# A nanobody interface with a bacterial HEPN domain-containing protein

Target, a bacterial HEPN domain-containing protein: MNKKVEPSVAEEWLKIARKDWQRIGRNLRAHDLEAGAFFLQQSLEKYLKAFLLSQEWKLRKIHELDALLDEALRHDPALEVFRDLCERVSGYYFAERYPPLGAFDLDPEDLREDLKAARSFVKTMFPDEKLGRS

Starting nanobody binder, numbered sequentially along its chain: QVQLVESGGGLVQAGGSLRLSCAASGSTSSINAMGWYRQAPGKQRELVAAIPRDDDLLYGDFVKGRFTISRGNAKNTVYLQMNSLSVEDTAVYYCAAKVLIETLKYETYWGQGTQVTVSS

The predicted pose of the binder on its target:
């Protein structure tokens, strides 16, 4: 039987983070800002979990980006600069799930700026990650 | 094992320019990204610029087009051209190199830092 190296848990989370990253672009091209913002939150949560799992963190049921960032700082304190991004993007989780909250004041330019910061965040955690344009 | 040596820091007037250099030695073929971070007193170390192997350049938001990272001819040297400097750019600037040591796990090597002081 061929020896097959099973993907690590971190690699599995990276795969699903990439799927959500691609969904950002698809939704923005469809002019659905709220869905784009939602998948930005989903993608960053999964990238953060992949990062933590690569540092031998045991998978925990944490969904808040700022809480995941707190864990990540133990391994890379320079990630603190992304705290404001994590706090804003956590709010995007509500954009699709709670329409009254999500329909209010989502600015396309703010989302573009958050996407630029998110690219930097992901590339800081994973220098070899290929993200393309979103 | 990677060693990093920064140079080019110093005192400069607001509006001026500096060029920082970082030379890597040791196991340089294993470097996945090089870059610059800075730390001002009482603040956290923050990304200034990075140049990954695929040349998809990264800049901190505060850079706003004023700084440019580039590779030297030897490819184990990186430069940071800093233009339009302001007092807020005063910090110790550190060269960093990230090396993949296990699947998805990177180790960061740091230089000793070079002081940049921008006077008003």

All structures and binding outcomes here were predicted, with no experimental measurements behind them.

## The three binding loops

The first variant was Asp56Glu/Leu104Lys. In the binder's CDR2 loop, Asp56 formed a salt bridge with target Arg119. In CDR3, Leu104 lay against target Ala10, Glu11, Leu14 and Phe126 and made a backbone hydrogen bond to target Ser54. The pair was computed to be strongly unfavorable relative to the start. No reliable binding pose emerged, possibly because lysine brought a charge into a largely nonpolar patch.

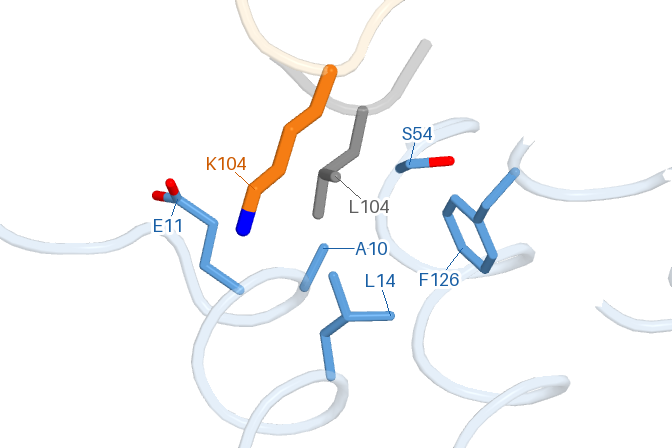
Leu104Lys overlaid on the earlier pose, with the old side chain gray, the new one orange, and target Ala10, Glu11, Leu14, Ser54 and Phe126 blue. Throughout, dashed lines are the polar contacts of just the one model drawn; some don't hold up in repeat predictions, and the text doesn't count them.

Ala33Val/Asp56Glu/Thr103His changed the same salt bridge and two packing contacts: CDR1 Ala33 with target Pro127, and CDR3 Thr103 with target Glu11. This too was computed to be highly unfavorable. The binder could not be placed confidently, and any of the three larger side chains might have fitted poorly.

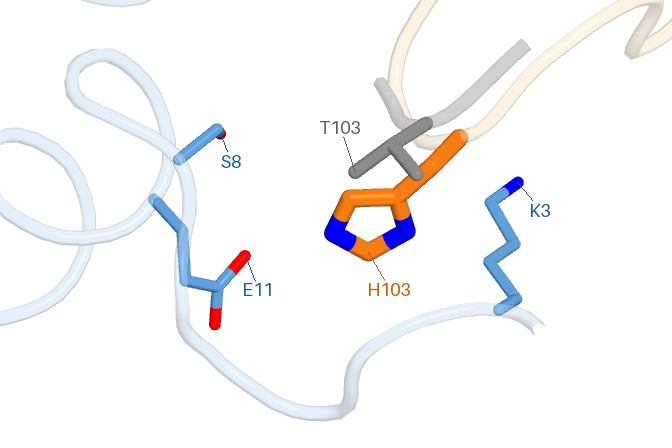
Thr103His with target Lys3, Ser8 and Glu11.

Asp56Glu/Leu104Tyr again edited the residues facing target Arg119 and the Leu14 patch, and was computed to be unfavorable. Tyr104 kept most of leucine's contacts and hydrogen-bonded to target Glu11, but lost target Ala10. Glu56 had no stable partner, and binder Thr103 stopped packing against Glu11. The new bond apparently did not repay these losses.

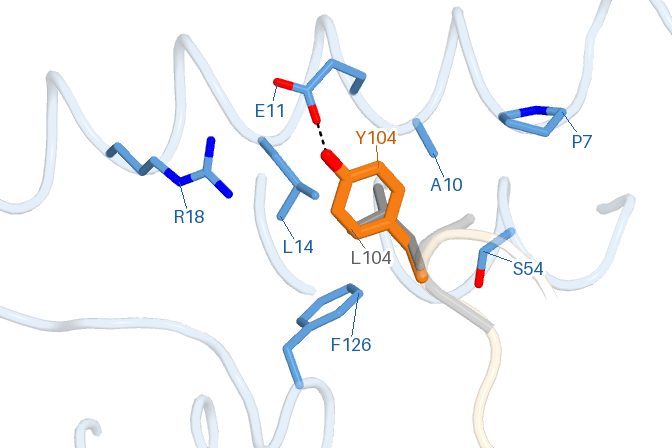
Leu104Tyr among target Ala10, Glu11, Leu14 and Phe126.

Asp56Asn alone replaced the partner of target Arg119 with a neutral amide of similar size. The edit was computed to be unfavorable. Asn56 made no lasting target contact, suggesting that the negative charge mattered.

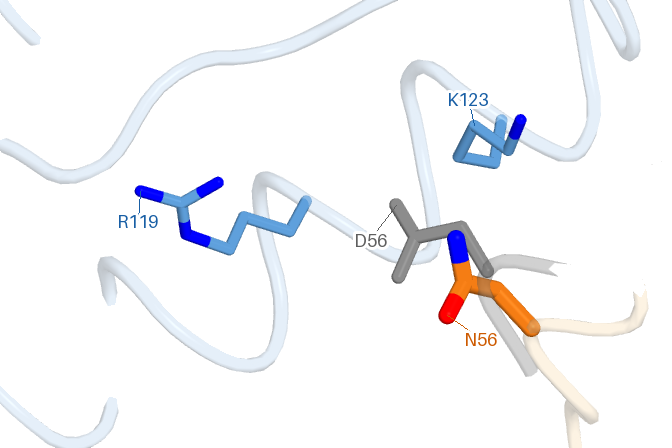
Asp56Asn with target Arg119 and Lys123.

Asn32His/Lys98Ile spanned CDR1 and CDR3. Asn32 had touched and hydrogen-bonded to target Asp128, while Lys98 had paired with target Asp76, bonded to the Thr124 backbone and rested against Pro127. The variant was computed to be very unfavorable and lacked a dependable pose. Isoleucine could supply neither of lysine's polar interactions, a plausible cost, although histidine may have contributed.

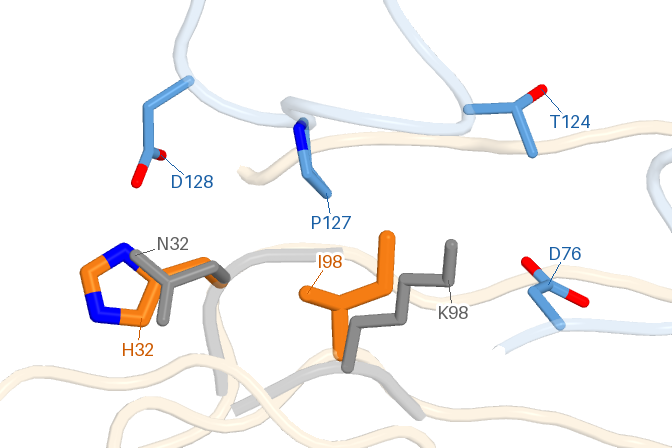
Asn32His/Lys98Ile overlaid on the earlier pose, with target Asp76, Thr124, Pro127 and Asp128.

## CDR3 and its neighbors

In Pro52Val/Leu104Lys, the CDR2 proline had only grazed target Lys123 and Pro127, whereas the leucine occupied the patch around target Leu14. The result was computed to be strongly unfavorable, with no trustworthy pose. Lysine again seemed ill suited to that patch, though it was never tested alone.

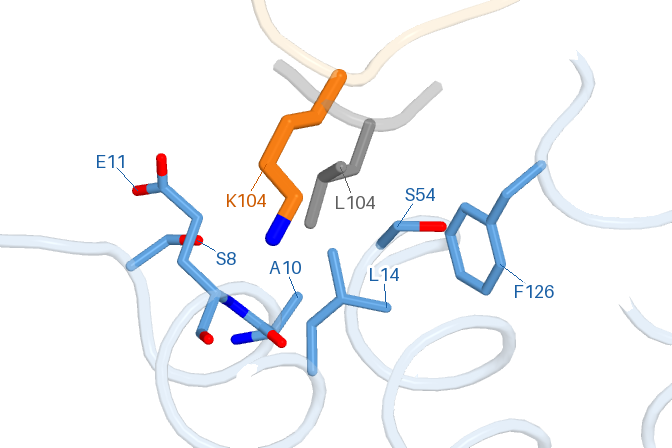
Leu104Lys overlaid on the earlier pose, near target Ala10, Glu11, Leu14 and Phe126.

Leu104Ile/Lys105Thr replaced that leucine with its isomer and shortened Lys105, which brushed target Ser54 and Gln55. Together they were computed to be unfavorable. Ile104 kept the nonpolar packing, and Thr105 hydrogen-bonded to the backbone of target Ser54. Despite some other gains, binder Glu46 lost target Val81 and binder Asp56 lost Arg119, so the cost may have arisen away from the edits.

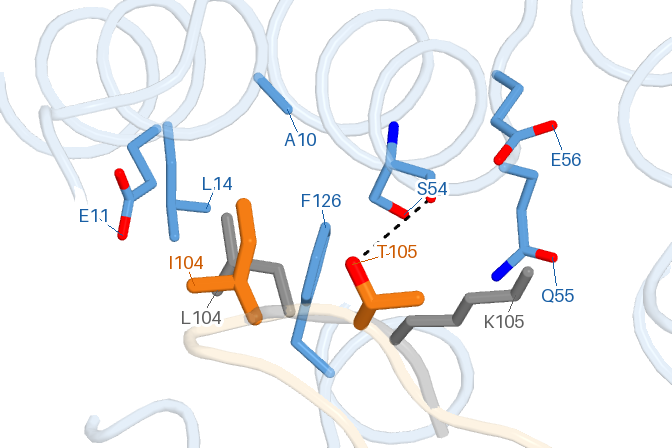
Leu104Ile/Lys105Thr with target Leu14, Ser54, Gln55 and Phe126.

Leu104Tyr/Lys105Tyr put aromatic rings at the same positions, beside target Leu14 and Ser54. It was computed to be markedly unfavorable, and no convincing pose was found. Tyr104 had been accommodated earlier, so the second ring or the combined bulk may have been responsible.

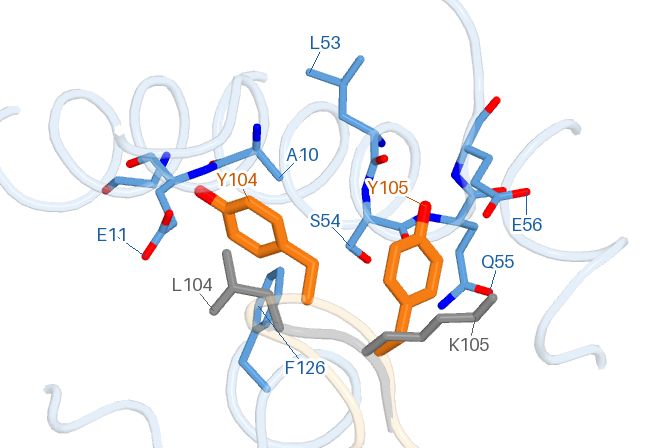
Leu104Tyr/Lys105Tyr overlaid on the earlier pose, with target Leu14, Ser54, Gln55 and Phe126.

Thr103Asn/Tyr106Val altered the contact with target Glu11 and removed a CDR3 ring that lay along target Phe126, Pro127 and Asp128, hydrogen-bonding to the last. The pair was computed to be strongly unfavorable and left the pose uncertain. Valine probably could not cover the same surface, but its effect was not isolated.

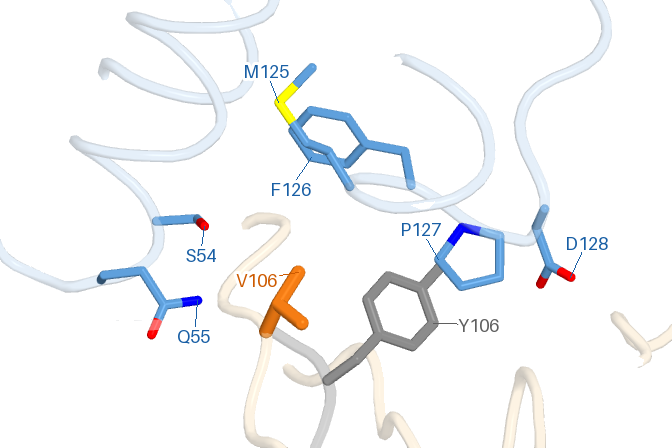
Tyr106Val with target Phe126, Pro127 and Asp128.

Tyr106Phe removed only the hydroxyl from the tyrosine bonded to target Asp128. This was computed to be highly unfavorable, with no reliable pose. Because the ring remained, the hydroxyl and its hydrogen bond appeared to be important.

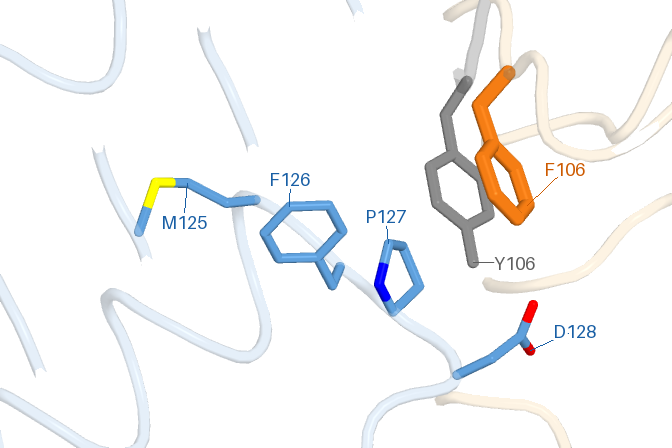
Tyr106Phe overlaid on the earlier pose, beside target Met125, Phe126, Pro127 and Asp128.

## Around target Lys123 to Lys130

Ala33Ser/Arg53Tyr changed the alanine against target Pro127 and a CDR2 arginine with no steady partner. It was computed to be unfavorable. Ser33 still met Pro127, and Tyr53 skimmed target Pro127 and Asp128, so the contacts did not explain the decline.

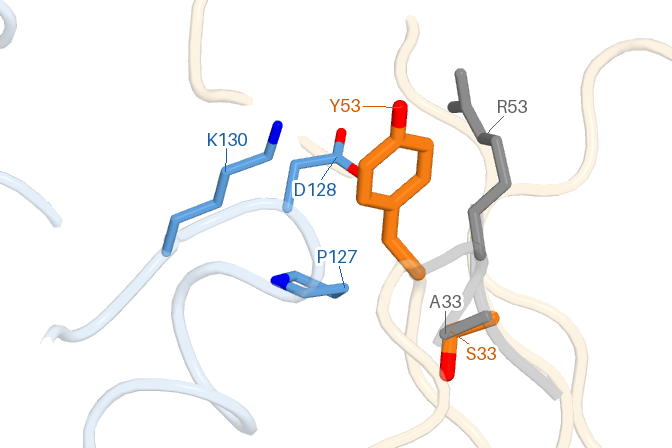
Ala33Ser/Arg53Tyr with target Pro127, Asp128 and Lys130.

Asp54Ser/Leu58Ile/Tyr106Asn came next. Asp54 had formed salt bridges with target Lys123 and Lys130, Leu58 had leaned on Lys123, and Tyr106 had covered target Phe126 to Asp128. The combination was computed to be very unfavorable and could not be positioned with confidence. Losing both an acid and the aromatic ring was a likely cause.

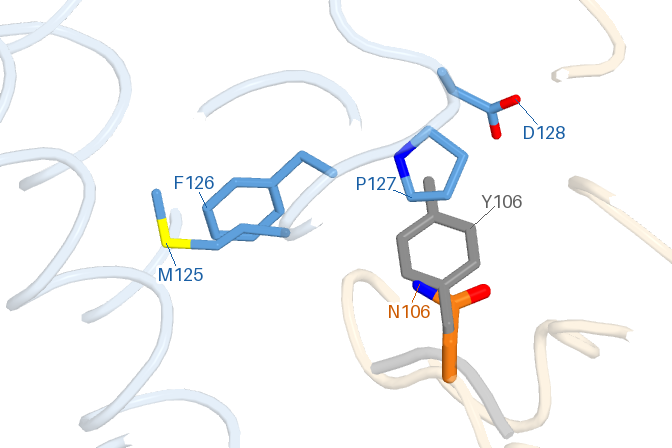
Tyr106Asn with target Met125, Phe126, Pro127 and Asp128.

Asn32Ser, still made on the starting design, shortened the residue that touched and hydrogen-bonded to target Asp128. It was computed to be favorable and became the best design so far. Ser32 kept the bond without the packing against Asp128. A compact hydroxyl may have reached the carboxylate more comfortably than the amide.

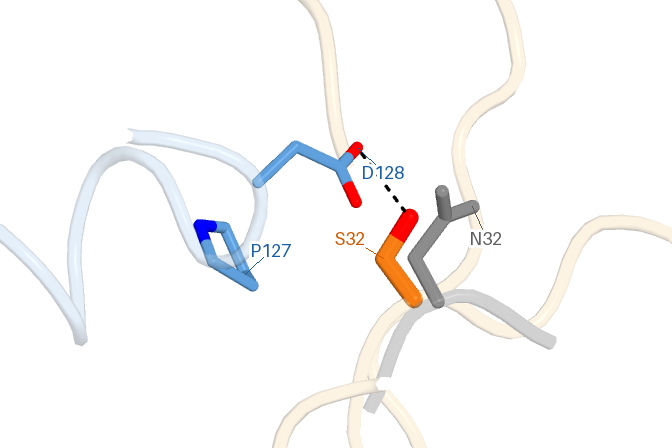
Asn32Ser with target Pro127 and Asp128.

With Ser32 carried forward, Pro52Asp/Leu58Tyr/Tyr106Phe changed two residues resting on target Lys123 and the tyrosine bonded to target Asp128. Against the best design so far, it was computed to be strongly unfavorable. All three positions kept their packing, and Asp52 gained a salt bridge to Lys123. However, binder Asp54 lost its own bridge to that lysine, binder Asp56 lost target Arg119, and Phe106 lacked the hydrogen bond. Competition among the acids may have compounded the missing hydroxyl.

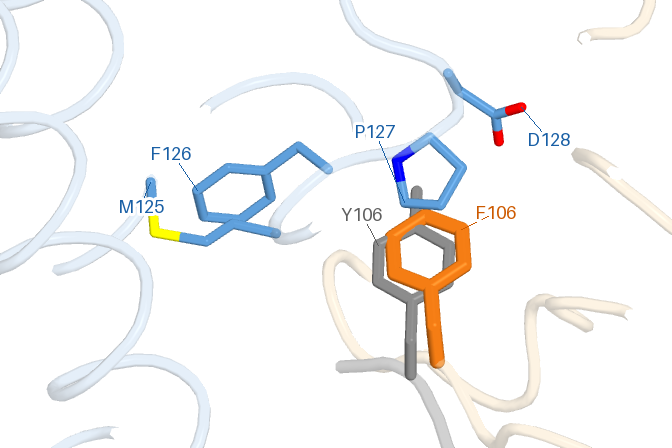
Tyr106Phe with target Met125, Phe126, Pro127 and Asp128.

## The CDR3 tip and CDR2

Thr103Pro/Leu104Ile edited the threonine against target Glu11 and the leucine in the target Leu14 patch. The variant was computed to be favorable, and both edits joined Ser32 in the best design so far. Pro103 only grazed Glu11, while Ile104 met target Ala10, Glu11, Leu14, Ser54 and Phe126 without leucine's backbone hydrogen bond. Binder Lys105 also settled against Ser54. Proline may have stiffened the loop in a useful shape, but neither edit was tested alone.

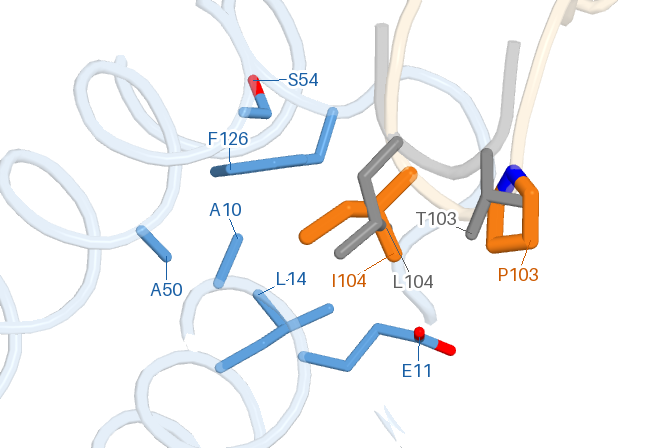
Thr103Pro/Leu104Ile with target Ala10, Glu11, Leu14, Ser54 and Phe126.

On that background, Arg53Gly/Asp56Gln replaced an arginine lightly touching target Asp128 and the aspartate that paired with target Arg119 and lay against Lys123. The change was computed to be unfavorable. Gly53 merely brushed target Pro127, as Gln56 did target Lys116, Arg119 and Ser120. The lost charge echoed Asp56Asn, although glycine may also have loosened the loop.

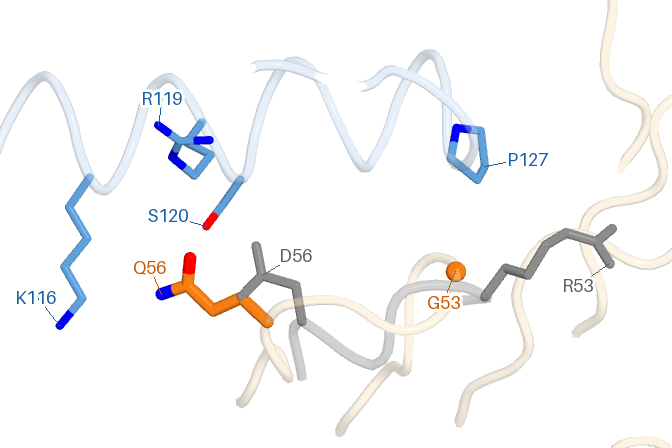
Arg53Gly/Asp56Gln with the old binder overlaid on the new pose, near target Lys116, Arg119, Ser120 and Pro127.

Pro52Asn/Asp55Gly/Lys105Thr changed the proline against target Lys123, an aspartate with no stable target contact, and the lysine against target Ser54. It was computed to be favorable, and all three edits were kept. Asn52 and Thr105 touched the target only faintly, and Gly55 had no steady contact. In the binder framework, Tyr37 gained a hydrogen bond to target Asp76 and packing with Pro77, and Leu47 reached target Ala78. Meanwhile, binder Asp56 left target Arg119, and binder Leu58 left target Ser120 and Lys123. These changes suggested that the nanobody had reseated itself, with no single edit clearly responsible.

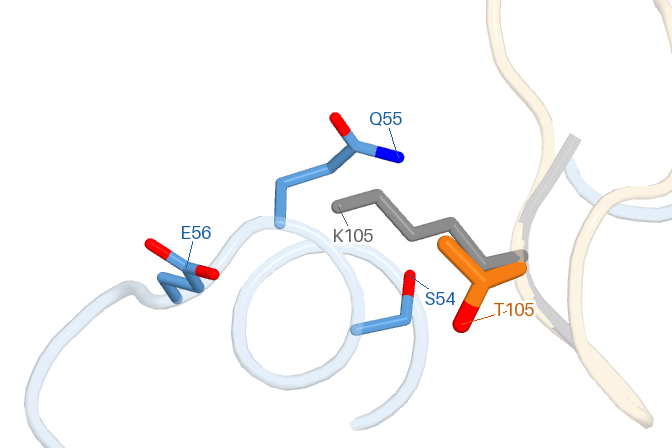
Lys105Thr with target Ser54, Gln55 and Glu56.

## The whole interface

The best design overall carried Asn32Ser/Pro52Asn/Asp55Gly/Thr103Pro/Leu104Ile/Lys105Thr. It was computed to be far more favorable than the start, with a confidently predicted interface.

Final sequence: QVQLVESGGGLVQAGGSLRLSCAASGSTSSISAMGWYRQAPGKQRELVAAINRDGDLLYGDFVKGRFTISRGNAKNTVYLQMNSLSVEDTAVYYCAAKVLIEPITYETYWGQGTQVTVSS

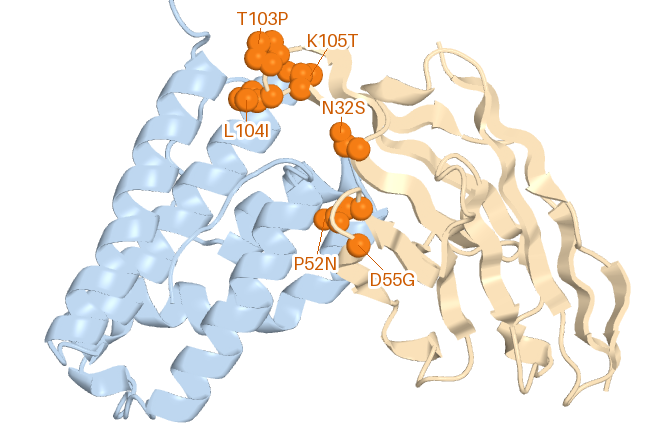
The final complex, with the target pale blue, the binder pale orange and side chains that differ from the start as orange spheres.

The predictions favored tyrosine at binder position 106, with its ring along target Phe126 to Asp128 and its hydroxyl available for bonding. They also favored a small hydrogen-bond donor at 32, facing target Asp128, and a branched nonpolar residue at 104 for the target Leu14 and Phe126 patch, where isoleucine did well alongside binder Pro103.

Complementary charges completed the modelled interface. Binder Lys98 paired with target Asp76, binder Arg53 with target Asp128, and binder Asp54 and Asp56 with target Lys123. Every variant replacing Asp56 fared worse, although its original bridge to target Arg119 appeared dispensable. Binder Tyr37 and Leu47 covered target Ala78, and binder Leu58 ended against target Val81, Phe82 and Thr124.

The predictions argued most directly against removing the hydroxyl at 106 or the charge at 56. On the weaker evidence of combined edits, they also disfavored lysine at 104, paired tyrosines at 104 and 105, and uncharged residues at 54 or 98.